Student: The target is cucumisin, a plant serine protease, or possibly one domain of it.

Target sequence: MACPHATAAAAYIKSFHPAWSPAAIKSALMTTANPMRSSLNPEAEFAYGSGLINPLKAVYPGLVYDIDPIDYAKLLCGEGYDTETVQYISGSENFKCSKANSLAVGDLNYPSFALSISPSETFSRVYRRTVTNVGSPKSTYTAKVVAPKGLRITVQPNVLSFTSISQKLSYTVKLEGKIDQFMASASLMWYDGTYHVRSPIVVYVSII

Starting binder, a helical minibinder: SKGKIELRKLRNDLLFFFDEYDKDDLVKVLRGIIFAGKKKGVSHDDTFEVLSEFVRRFPNPELIEILEEFRESS

What is the site like?

Tutor: It is mostly helical, with some loops. The target offers aromatic and aliphatic side chains such as Y72, L75, L76, Y81, Y88 and I89, alongside acidic E79, D82 and E84 and basic K26. Every structure and change in binding here is predicted, not measured.

Student: Each mutant is made from the template, the best design so far. Does F to L at position 16 leave binding intact?

Tutor: Yes, predicted binding is essentially untouched. The starting binder has no reliable pose, and L16, in its first helix, only grazes the target's Y110. The template stays.

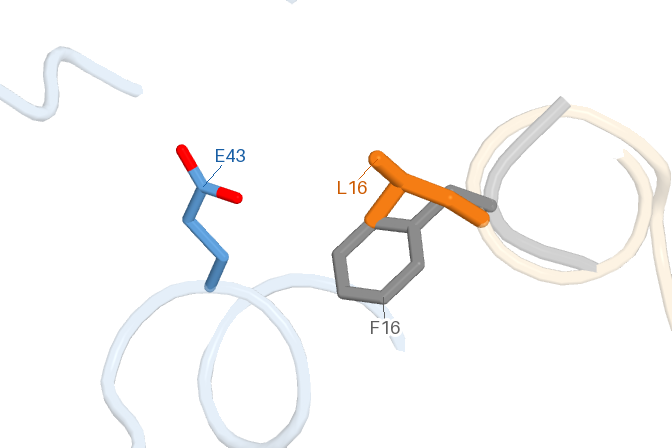
F to L at position 16 near the target's E43, with the old side chain gray, the new one orange and target residues blue. Throughout, dashed lines are the polar contacts of just the one model drawn; the description keeps to bonds found in a majority of the models.

Student: Does F to E at position 16 weaken or strengthen binding?

Tutor: Neither; the prediction is steady, so the template stands. With placement still uncertain, this says little about whether a charge suits the position.

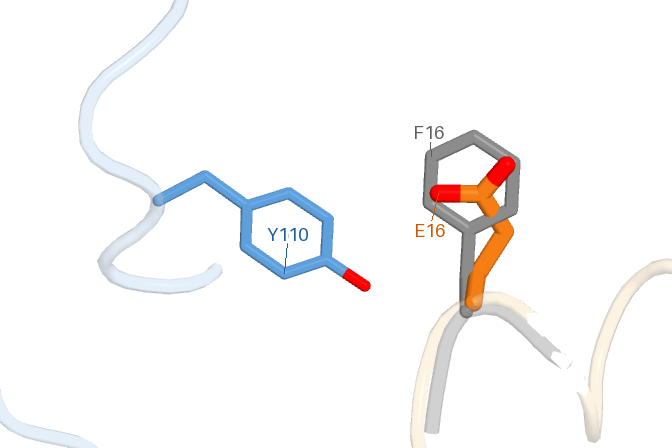
F to E at position 16, with the target's Y110.

Student: Would Y to L at position 21 compromise the binder's hold?

Tutor: Unlikely; the modelled hold stays about the same. This loop residue loses its ring and hydroxyl, but neither version docks convincingly. The template is unchanged.

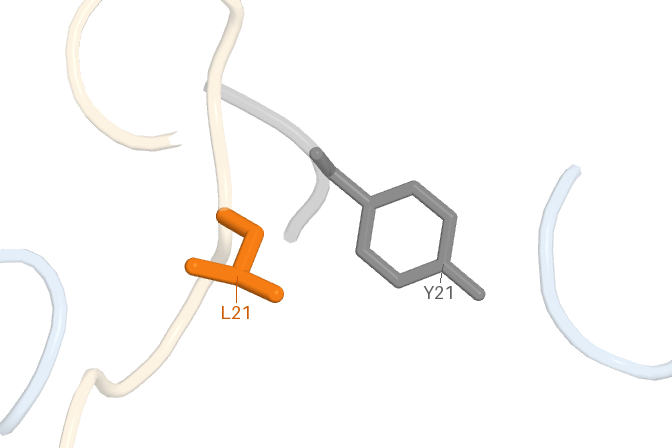
Y to L at position 21, with no target residue close enough to draw.

Student: How does G to Y at position 32 compare with the template?

Tutor: It probably underperforms, and is dropped. It adds a large ring to the second helix, but without a dependable pose, contacts cannot explain the loss.

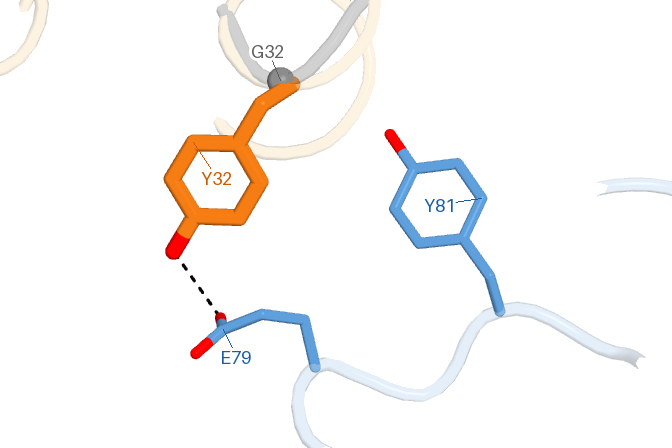
G to Y at position 32, with the target's E79 and Y81.

Student: Does K to Y at position 40 leave binding intact?

Tutor: Yes, and it improves predicted binding. The binder now takes a defined pose, with Y40, in the second helix, hydrogen bonding to the target's T85. A rigid ring with a polar tip may anchor it better than flexible lysine. This becomes the template.

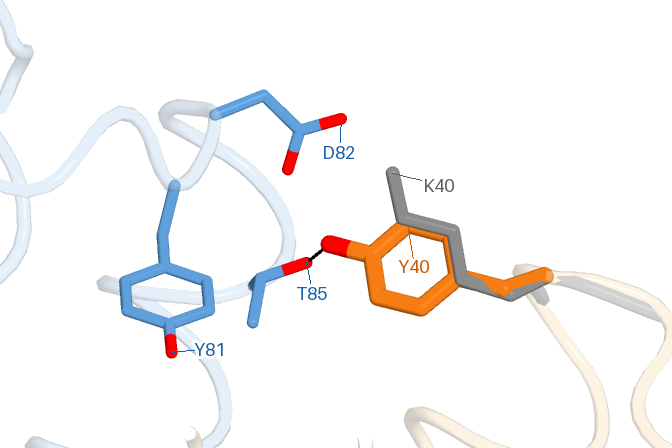
K to Y at position 40, with the target's Y81, D82 and T85.

Student: Does G to S at position 32 weaken or strengthen binding?

Tutor: Neither, as computed. Serine, like glycine, just brushes the target's Y88 and I89, so a small side chain seems to fit. The template keeps glycine.

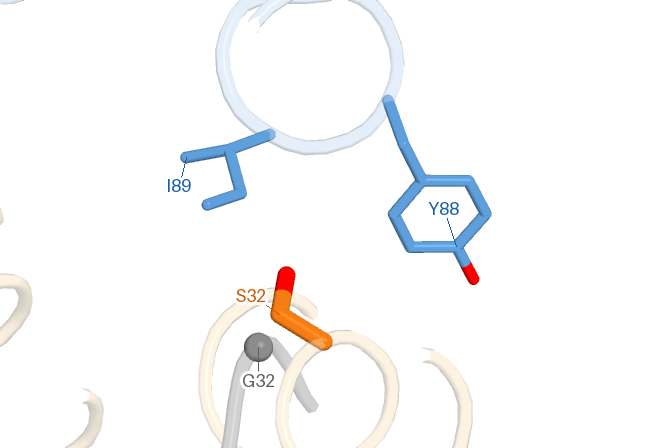
G to S at position 32, with the target's Y88 and I89.

Student: Would F to M at position 17, with F to A at position 35, compromise the hold?

Tutor: Yes, the predicted hold is far weaker. In the template, F17 in the first helix rests on the target's Y72, while F35 in the second lies against E84, T85 and Y88. Without those rings there is no reliable pose, though either mutation could be responsible. Both are discarded.

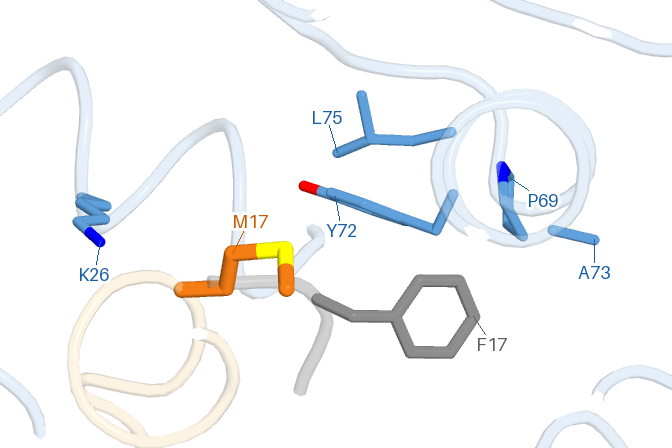
F to M at position 17, overlaid on the template's pose, with the target's K26, Y72 and L75 among the residues drawn.

Student: How does F to V at position 16 compare with the template?

Tutor: It probably underperforms. F16 sits against the target's L75, L108 and Y110, whereas valine makes no lasting contact. The binder's F17 also moves from Y72 to V105, and its L10 and Y21 lose contacts. Valine may be too short, and its branching suits helices poorly. The earlier neutral swaps here had no established pose to disturb. F16 stays.

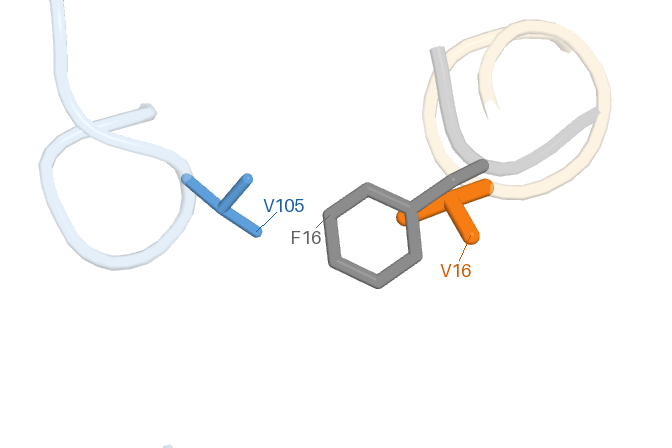
F to V at position 16, with the target's V105.

Student: Does R to M at position 31, with K to H at position 39, leave binding intact?

Tutor: Yes, the prediction hardly moves. Both lie in the second helix, and position 31 only skims the target's Y88 either way. H39 still leans on E84, but trades lysine's salt bridges with D82 and E84 for a hydrogen bond to D82. The binder's Y40 also gains one to D82, perhaps compensating. The template stands.

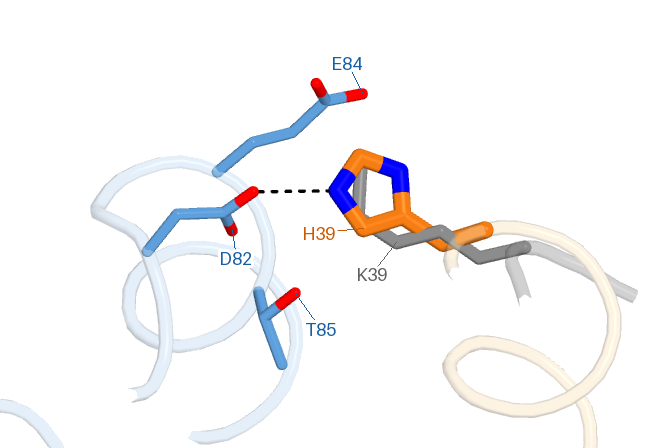
K to H at position 39, with the target's D82, E84 and T85.

Student: Does D to E at position 13, with G to S at position 32, weaken or strengthen binding?

Tutor: It strengthens predicted binding, and both enter the template. E13, in the first helix, gives up aspartate's hydrogen bond and packing with the target's Y81 and remains near the like-charged E79. S32 now nestles against I89.

The pose shifts too. The binder's L15 backbone bonds to K26, and its F16 leaves L75 for K26 and M30, while its L10 loses a bond to Y81 and its L14 leaves L76. Serine alone was neutral, so glutamate probably contributes, but it may need serine's help.

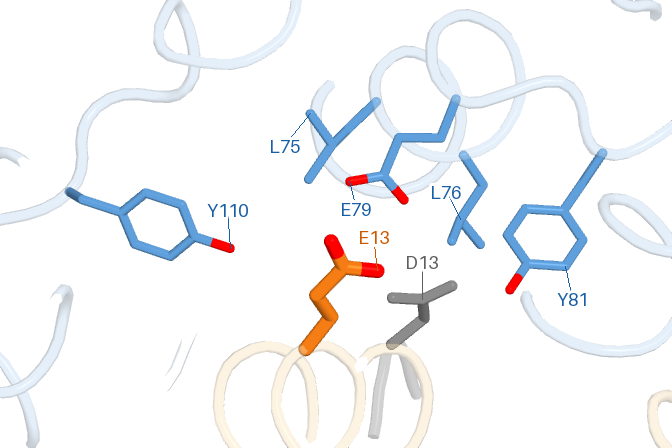
D to E at position 13, with the target's L75, L76, E79, Y81 and Y110.

Student: Would E to D at position 13, with F to Y at position 18, compromise the hold?

Tutor: Yes, severely, by the prediction. D13 regains the target's Y81. In the loop, F18 packs against I89 and bonds through its backbone to K26, whereas Y18 bonds to the backbone of I89 instead. The pose moves, and the binder's L10, L15 and F16 lose contacts with I89, K26 and M30 respectively. The new hydrogen bonds apparently cannot repay those losses, but the blame cannot be divided between the mutations. Neither is kept.

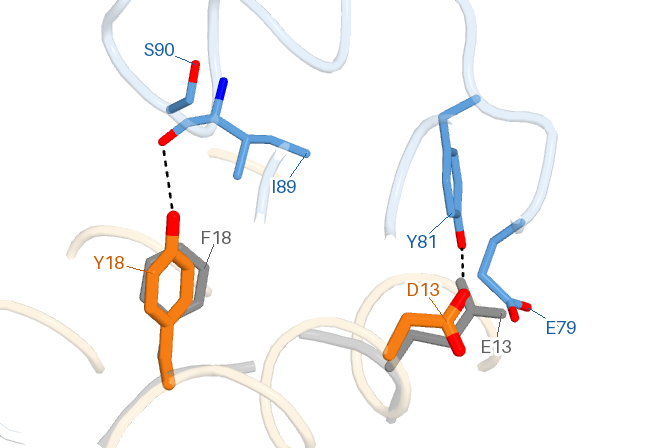
E to D at position 13 and F to Y at position 18, with the target's E79, Y81, I89 and S90.

Student: How does L to Y at position 14 compare with the template?

Tutor: It probably underperforms by a wide margin. L14, in the first helix, fits against the target's I89, and with tyrosine the pose becomes uncertain. The larger, more polar side chain may overfill a hydrophobic space. Leucine stays.

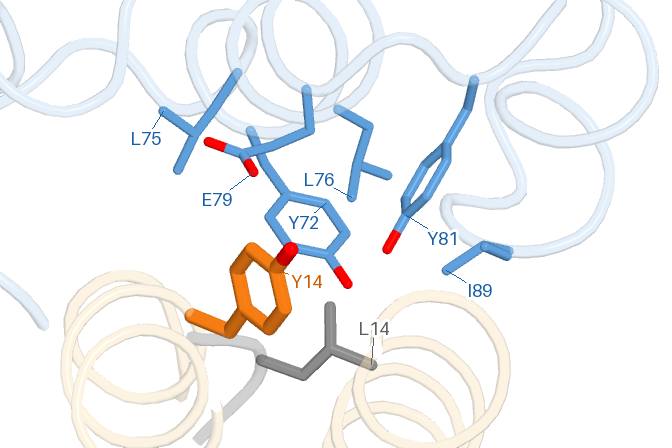
L to Y at position 14, with the target's Y72, L75, L76, E79, Y81 and I89.

Student: Does E to R at position 62 leave binding intact?

Tutor: Yes, predicted binding is much the same. Neither side chain in this fourth-helix position engages the target, which likely explains why reversing the charge matters little. The template is unchanged.

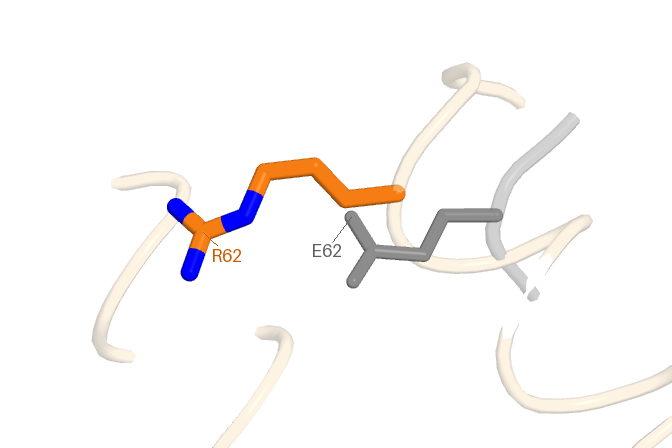
E to R at position 62, with no target residue close enough to draw.

Student: Does F to Y at position 35 weaken or strengthen binding?

Tutor: Neither; computed binding is steady. The ring still lies on the target's T85 and Y88, while packing against E84 becomes a hydrogen bond. That may be an even trade, since polar groups must shed water to pair up. F35 remains.

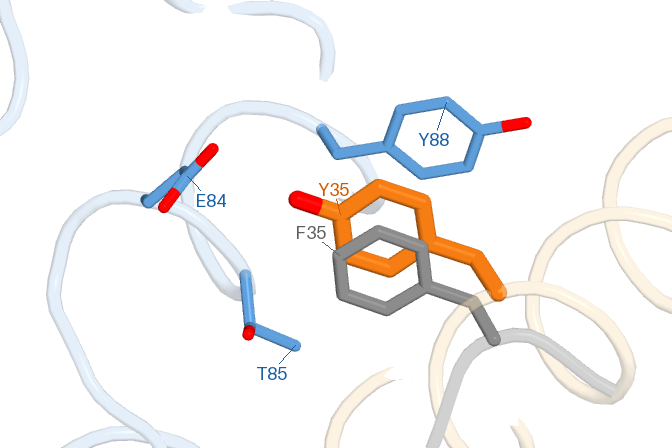
F to Y at position 35, with the target's E84, T85 and Y88.

Student: Would K to H at position 28 compromise the hold?

Tutor: Unlikely; the hold is predicted to tighten. K28, in the second helix, scarcely reaches the target's I89. Histidine packs against Y88 and I89 and hydrogen bonds to the backbone of I89. Its compact polar ring seems to outweigh the binder's F16 losing contact with M30 and a backbone bond to Y72. This becomes the template.

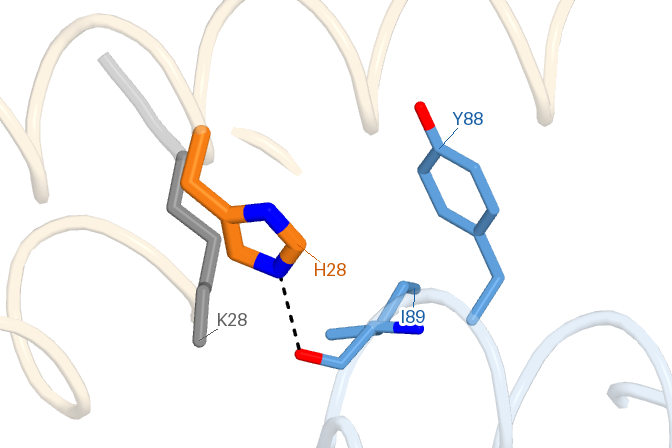
K to H at position 28, with the target's Y88 and I89.

Student: Which design is best overall?

Tutor: That one, carrying E13, H28, S32 and Y40. It is predicted to bind far better than the start, with a confidently modelled interface.

Final sequence: SKGKIELRKLRNELLFFFDEYDKDDLVHVLRSIIFAGKKYGVSHDDTFEVLSEFVRRFPNPELIEILEEFRESS

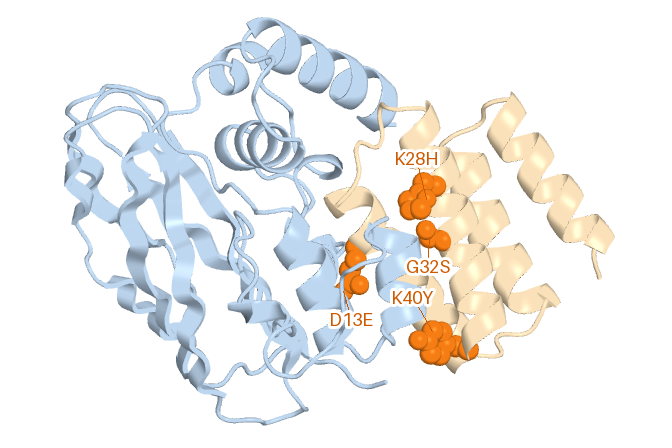
The final complex, with the target pale blue, the binder pale orange and side chains that differ from the start as orange spheres.

Student: So what does this target want from a binder?

Tutor: The predictions favor hydrophobic side chains along the binder's first helix and the following loop. L10, L14 and F18 gather around the target's I89, F17 covers Y72, L75 and L76, and F16 meets K26 and Y110. The backbone of this stretch bonds to K26.

On the second helix they favor rings that both pack and hydrogen bond: H28 at the target's Y88 and I89, and Y40 at Y81, D82 and T85. Position 35 takes F or Y. The binder's K9 and K39 pair with the acidic residues, though K39 appears replaceable. E13 is favored together with a small serine at 32, despite the nearby like charge.

They disfavor tyrosine at 14, valine at 16 and, less interpretably, tyrosine at 32. Also avoid removing the rings at 17 and 35 together, or pairing D13 with Y18.